Fitting a nanobody to a helical face of mixed chemistry

A protein surface that mixes oily and charged side chains poses a double problem: a binder must cover the nonpolar groups without leaving nearby polar ones buried and unpartnered. The target here, a DUF6673 domain-containing protein, presents such a surface, with leucines and other hydrophobic residues set among glutamates, lysines and threonines on its helices. All structures, and all verdicts on whether an edit helps, harms or leaves binding alone, come from computation rather than experiment.

Target sequence: MNIFDKEFAFSSLNANDIERLEQAKAKLEKAEEAERQRAQQTPNMSYAEGIRGQCRIVEAFVDDVLGEGSAAALGLDGNDLGKALTVMTELTRAANQEKQKFDPSLLAPQLNREQRRKAKRRRHHG

Starting nanobody: DVQLVESGGGLVQPGGSLRLSCAASESVLSTIFMAWYRQGPGEQRELVAVISYSMPAAYADSVKGRFTISRDNAKNMVYLLMSNLRPEDTAVYYCNRFMFGPWGQGTQVTVSS

Predicted complex (target, then binder):
Amino acid sequence: MNIFDKEFAFSSLNANDIERLEQAKAKLEKAEEAERQRAQQTPNMSYAEGIRGQCRIVEAFVDDVLGEGSAAALGLDGNDLGKALTVMTELTRAANQEKQKFDPSLLAPQLNREQRRKAKRRRHHG
Amino acid sequence: DVQLVESGGGLVQPGGSLRLSCAASESVLSTIFMAWYRQGPGEQRELVAVISYSMPAAYADSVKGRFTISRDNAKNMVYLLMSNLRPEDTAVYYCNRFMFGPWGQGTQVTVSS
């Protein structure tokens, strides 16, 4: 997987990498809840400390998906949440783009024309 | 479970503007990162924008400079201001926690002359 001209050992078509992504998503959800609770228990937490807490969450997610040290290699330093969110957005785009390289015509023998028309109509309605 | 209601979609001409709204349940307020996604005809759902509870945001390249995500934490609301709309922005737009489902019904945006 290529992100900002850096190569990472991740493929959205690799089953082990997808399991790692799903585990990273679950950790992200727990980390978000933990940070929310920490903020509630710290009534005089500064805006800057809140930013750093959120940077830690995003950078851990990037490292969990792409491998340890990946966030640092992408220029994340724990202080710039805008940049961290930009990296997270690009990671999501790159993973989705790899899935889209899968040729849907290889799935066509599994559906007849009528089933495909019904599937398209359900997507448009729901 | 997360409860989200998207609204504000409609039919607009190219170059027009819309503001989408997302009303979130109290449980969604615990979520630090909120996002808008869209799914065009025959396409996969794609991330459009993400915003933190502290307001920093990021955008897909296709919408940078035209779309603005915002949130009102006191009202449990997330917004997407869409400007300079193009036919390729035609999609069902979804609001959710970043990287999570389940998905609501979304709100349809149609950009057509």

Residues are numbered sequentially along each chain, not by an antibody scheme. Edits are always in the nanobody, and each step is compared with the baseline, the best design so far.

The first step puts tyrosine in place of Ile32 and alanine in place of Ser54, and predicted affinity decreases sharply. In the baseline, Ile32 of CDR1 lies against target Glu32, Glu35 and Gln54, while Ser54 of CDR2 hydrogen-bonds to target Tyr47 and Gln54. The variant has no reliable pose, so a crowded ring and a missing hydroxyl are only possible causes.

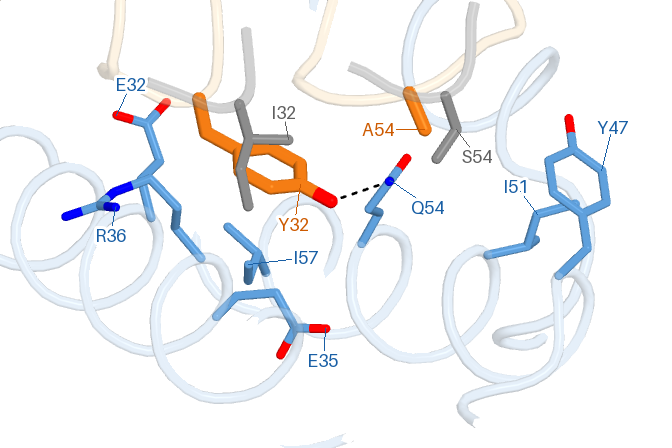
Tyr32 and Ala54 near target Glu32, Tyr47 and Gln54, with old side chains gray, new ones orange and target residues blue. The close-ups each come from a single predicted structure, whose polar contacts are dashed; some don't hold up in repeat predictions, and the text doesn't count them.

With aspartate in place of Ser30, valine in place of Ile32, leucine in place of Phe33 and threonine in place of Ser52, the design scores far below the baseline. It cannot be placed with confidence. Phe33 had reached target Val58 and Leu85, and shrinking both it and its neighbour may leave that nonpolar patch poorly covered.

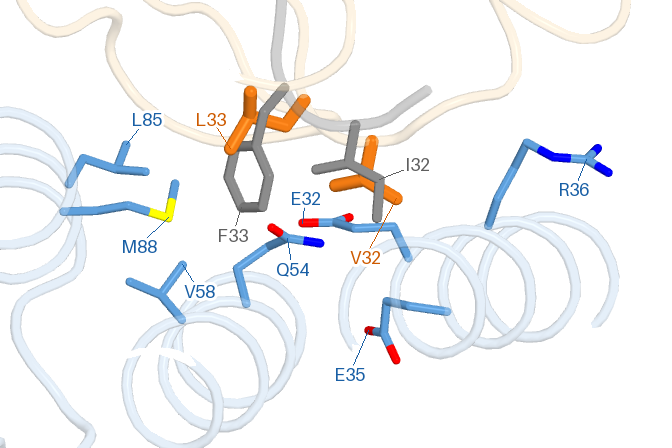
Leu33 and Val32 with target Glu32, Val58 and Leu85.

Next come aspartate in place of Leu29, asparagine in place of Ser54, tyrosine in place of Phe98 and isoleucine in place of Phe100. The result is a much poorer predicted binder. The two CDR3 rings had rested on target Leu28 and Met88, and on Lys25 and Glu29, respectively. With no dependable model, the loss cannot be assigned to one edit.

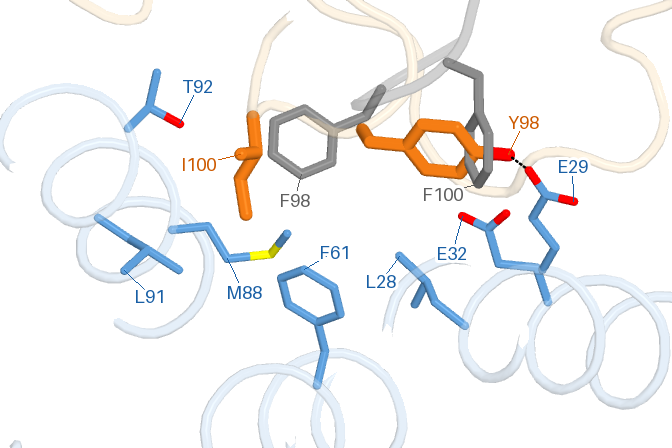
Tyr98 and Ile100 with target Leu28, Glu29 and Met88.

Aspartate in place of Ser54, serine in place of Arg97, and asparagine in place of both Phe98 and Phe100 make the modelled interaction far weaker. No convincing pose emerges. CDR3 gives up two rings and the salt bridge from Arg97 to target Glu29, and small polar groups probably replace neither.

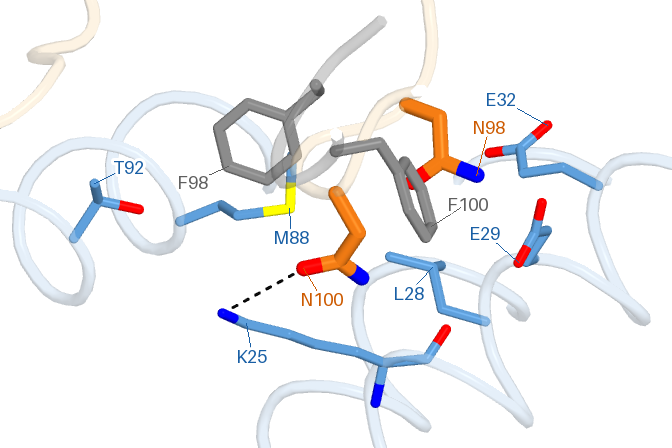
Asn98 and Asn100 with target Lys25, Leu28 and Met88.

The fifth step brings serine in place of Ala58 and arginine in place of Phe100, and predicted affinity increases. In CDR2, Ser58 keeps alanine's contact with target Leu85 and trades Thr86 for a hydrogen bond to Thr89. Arg100 leaves target Lys25 but stays against Glu29, where a positive charge plausibly suits the acidic surroundings. Phe33 also gains target Ile57 and Met88. Both edits enter the baseline, their shares unresolved.

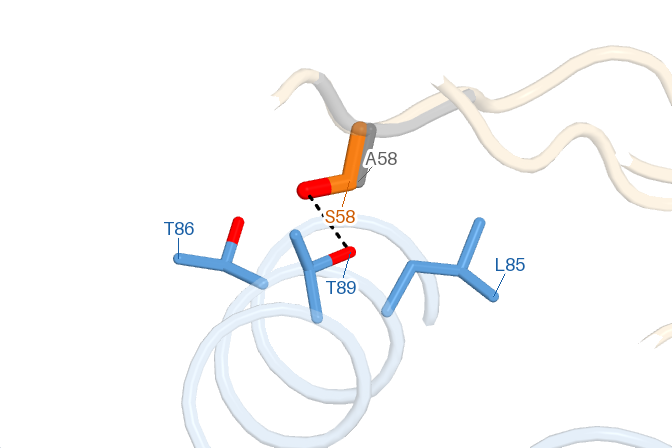
Ser58 beside target Leu85, Thr86 and Thr89.

Threonine in place of Ser30, with phenylalanine in place of Tyr59, ranks about level. Thr30 sits more firmly against target Arg36, while either ring at 59 only grazes target Thr89. These look like peripheral changes, and neither is kept.

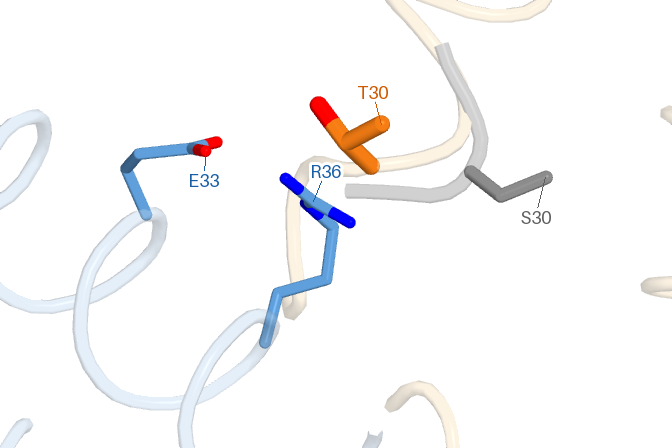
Thr30 near target Glu33 and Arg36, with the old binder laid onto the new pose.

Predicted affinity falls steeply with methionine in place of Arg97 and lysine in place of Arg100. Lys100 forms a salt bridge to target Glu32, but Met97 finds no lasting partner and the nanobody shifts. The new ion pair apparently cannot make up for losing the one to target Glu29.

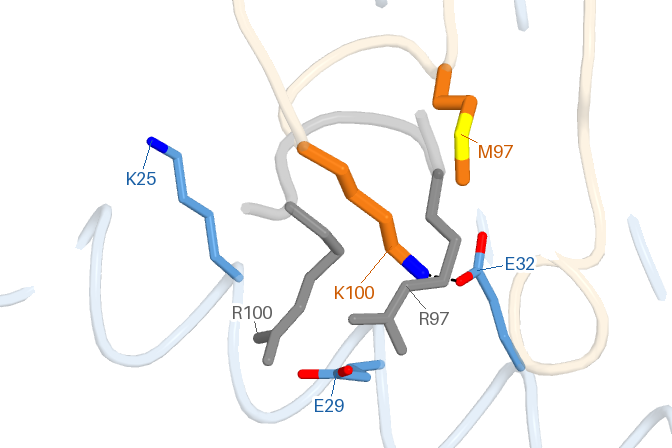
Met97 and Lys100 with target Glu29 and Glu32.

A variant with glutamate in place of Ser52 and aspartate in place of Arg100 ranks far worse. Its pose is uncertain, but an acid at 100 would face target Glu29 and likely be repelled. Glu52 also replaces the small hydroxyl that bonded to target Gln54.

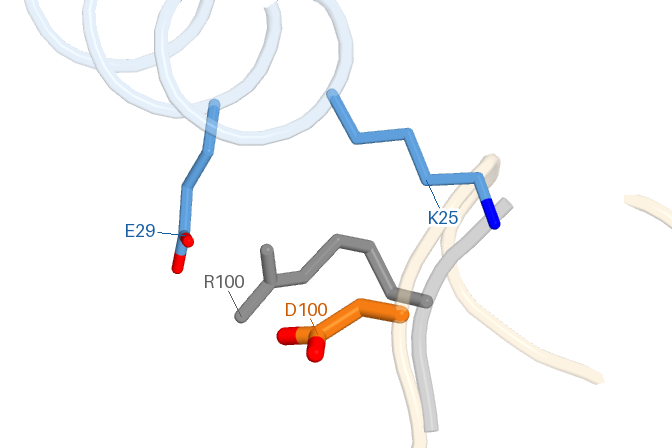
Asp100 near target Lys25 and Glu29, with the variant laid onto the earlier pose.

Asparagine in place of Arg97 and tyrosine in place of Phe98 also score far below the baseline. No trustworthy pose shows how the tyrosine meets target Leu28 and Met88. This is the third large loss involving removal of Arg97, which suggests that its salt bridge matters, although it is never edited alone.

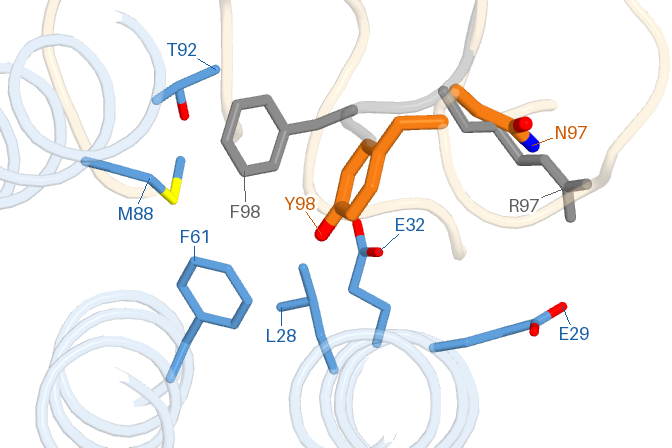
Asn97 and Tyr98 near target Leu28, Glu29 and Met88, with the variant laid onto the earlier pose.

In the tenth step, serine in place of Thr31 and isoleucine in place of Pro56 strengthen the modelled interaction. Position 31 of CDR1 merely brushes target Glu32, before and after. Proline in CDR2 touched target Leu81, whereas isoleucine spans Leu81 and Leu85, so fuller hydrophobic packing is the likelier explanation. Both edits are carried forward.

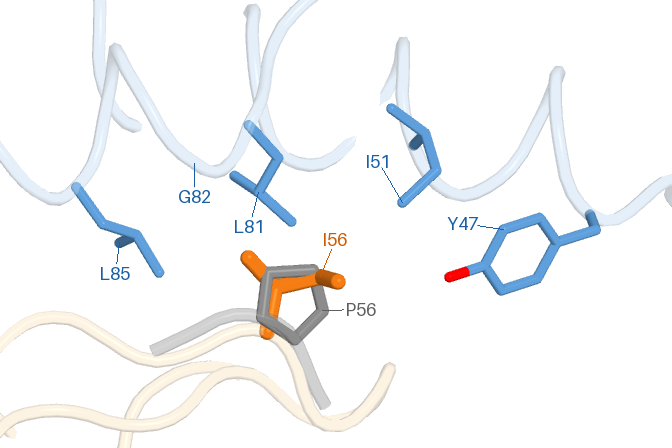
Ile56 beside target Ile51, Leu81 and Leu85.

Alanine in place of Ser31 and glutamate in place of Ser58 give a poorer predicted binder. Position 31 remains marginal. Glu58 lies on target Leu85 and Thr86 without serine's bond to Thr89, and CDR3 loses contacts with target Leu28 and Glu29. A long, charged side chain beside a leucine may be an awkward fit.

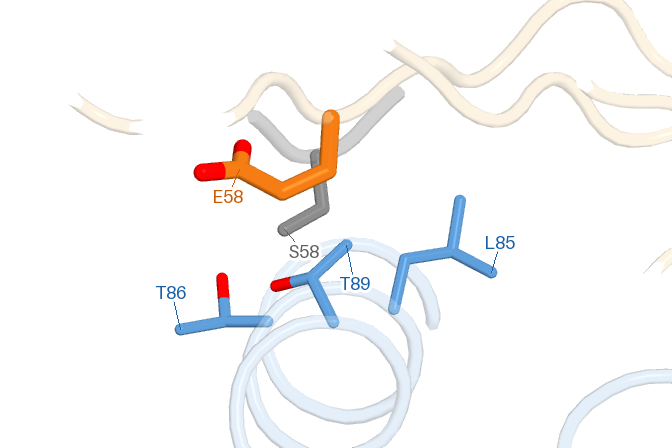
Glu58 with target Leu85, Thr86 and Thr89.

The design ranks worse with leucine in place of both Phe33 and Phe98 and glycine in place of both Ser52 and Arg100. The pose moves. Leu33 retains target Glu32 but loses Gln54, Ile57, Val58 and Leu85, while Leu98 holds only Met88 out of Leu28, Phe61 and Met88. The glycines forfeit the hydrogen bond to target Gln54 and a salt bridge that Arg100 now makes to Glu32 in the baseline. New backbone bonds from CDR2 seem insufficient compensation.

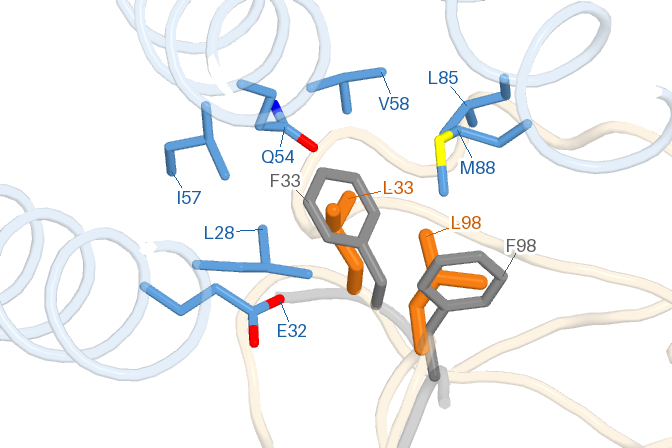
Leu33 and Leu98 with target Leu28, Val58, Leu85 and Met88.

Histidine in place of Ile32 and tyrosine in place of Ile56 lower predicted affinity. His32 hydrogen-bonds to target Glu32 but gives up Glu35 and Gln54. Tyr56 bonds to target Tyr47 and touches Ile51 and Leu81, but leaves Leu85. The polar contacts may be worth less than the isoleucine packing they displace.

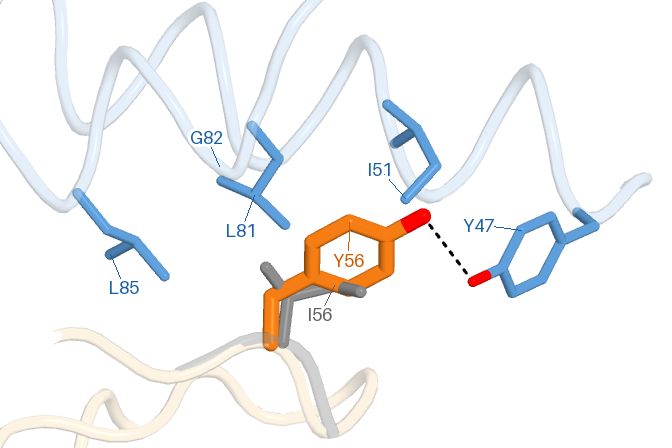
Tyr56 among target Tyr47, Ile51, Leu81 and Leu85.

With isoleucine in place of both Ser58 and Tyr59, the modelled interaction gets weaker. Ile58 meets target Gly82 and Leu85, with no bond to Thr89, and Ile59 makes no persistent contact. The nanobody shifts, and its framework residues Gln44 and Leu47 lose target Lys99 and Thr92. Branched bulk at 58 may prevent a close approach.

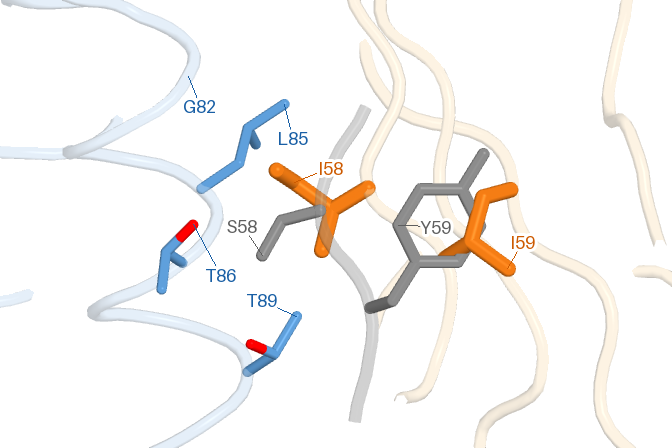
Ile58 and Ile59 with target Gly82, Leu85 and Thr89.

Tryptophan in place of Phe33, with leucine in place of Tyr59, scores below the baseline. The larger ring adds target Leu28 and Met88 and hydrogen-bonds to Gln54, but the backbone bond to Glu32 disappears. Leu59 falls out of contact, and the same framework contacts are lost as in the previous step. Since both variants remove Tyr59, tryptophan may not be the cause.

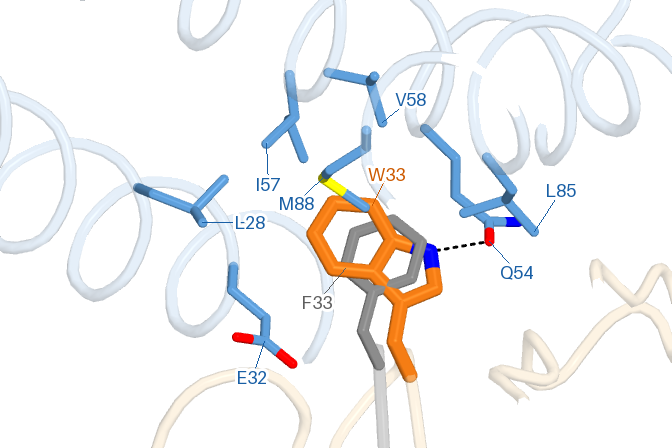
Trp33 among target Leu28, Glu32, Gln54 and Met88.

Lysine in place of Ser52 and alanine in place of Ser54 produce a far poorer predicted binder. Both serines had hydrogen-bonded to target Gln54, and the variant cannot be positioned reliably. Losing both bonds, or forcing a long cation into a serine's space, could be responsible.

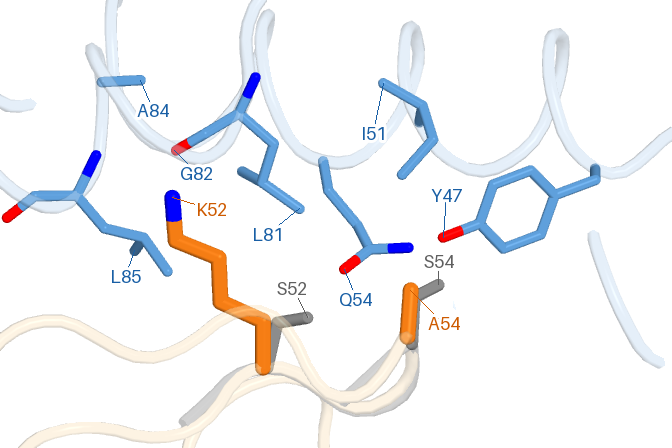
Lys52 and Ala54 near target Tyr47, Ile51 and Gln54, with the variant laid onto the earlier pose.

Aspartate in place of Phe98 and phenylalanine in place of Met99 bring a large decrease in predicted affinity. Met99 had covered target Leu21, Lys25 and Phe61. In a shifted pose, Phe99 takes over the patch of target Leu28, Phe61 and Met88, while Asp98 ends up near target Glu32. Repulsion between those acids probably contributes, as may the loss of Ile32's backbone bond to the same glutamate.

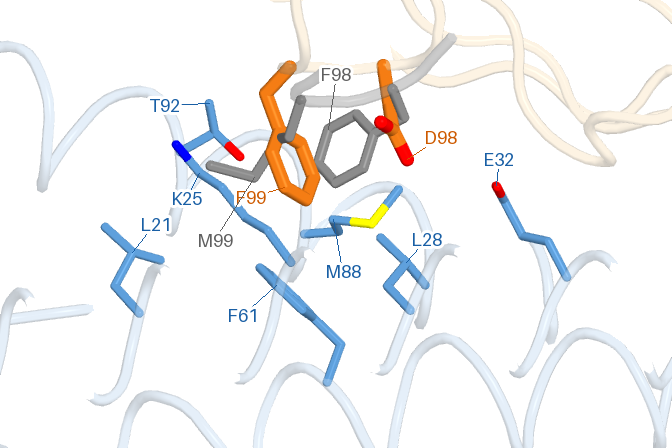
Asp98 and Phe99 with target Leu28, Glu32, Phe61 and Met88.

The eighteenth step uses arginine in place of Ser30, leucine in place of Ser54, alanine in place of Ser58 and tyrosine in place of Phe98, and it scores above the baseline. Leu54 exchanges a hydrogen bond for packing against target Tyr47, Gly50, Ile51 and Gln54. Tyr98 keeps the old ring's contacts and adds hydrogen bonds to target Thr92 and the Met88 backbone, so its earlier failures may reflect the accompanying edits. Arg30 makes a backbone hydrogen bond with target Arg36, despite their like charges. Ala58 returns to target Leu85 and Thr86, suggesting that serine's hydroxyl is dispensable. All four edits are kept, and none can be credited alone.

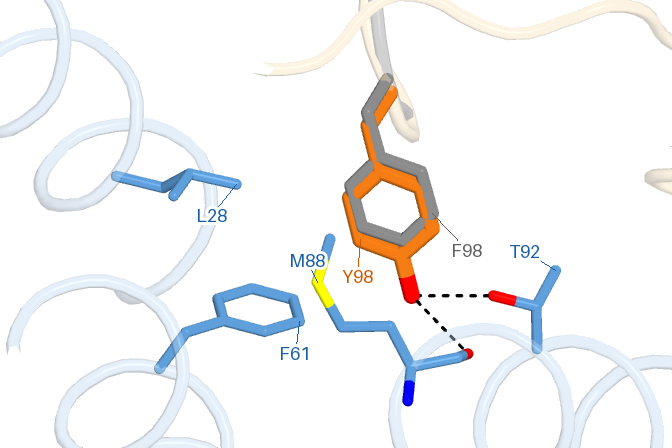
Tyr98 with target Leu28, Phe61, Met88 and Thr92.

This design is the best overall, ranking far above the start with a confidently predicted interface. It carries Arg30, Ser31, Leu54, Ile56, Tyr98 and Arg100.

Final nanobody: DVQLVESGGGLVQPGGSLRLSCAASESVLRSIFMAWYRQGPGEQRELVAVISYLMIAAYADSVKGRFTISRDNAKNMVYLLMSNLRPEDTAVYYCNRYMRGPWGQGTQVTVSS

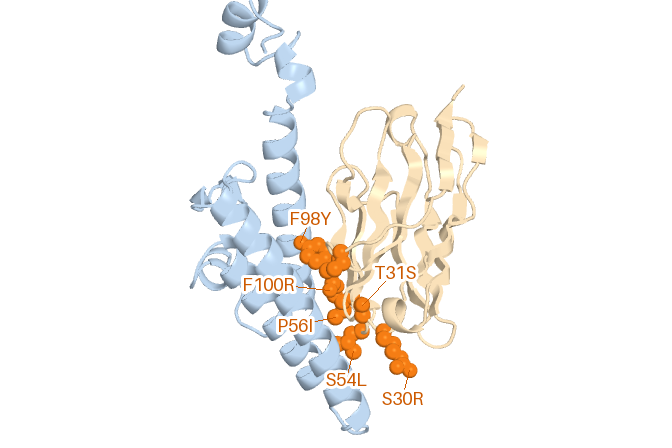
The final complex, with target pale blue, nanobody pale orange and side chains that differ from the start as orange spheres.

The predictions favor a binder that covers this target's nonpolar patches and pairs with the polar groups around them. That means phenylalanine at 33 over target Val58 and Leu85, and an aromatic ring at 98 over Leu28, Phe61 and Met88, with a tyrosine hydroxyl able to reach Thr92. Aliphatic side chains suit 32, 54 and 56, the last two covering target Tyr47, Ile51, Leu81 and Leu85. Arginines at 97 and 100 complement target Glu29 and Glu32, serine at 52 partners Gln54, and position 58 does best when small. Although edits came in groups, the predictions argue against acids at 98 or 100, loss of Arg97, smaller side chains replacing the rings at 33 and 98, and bulk or charge at 52 and 58.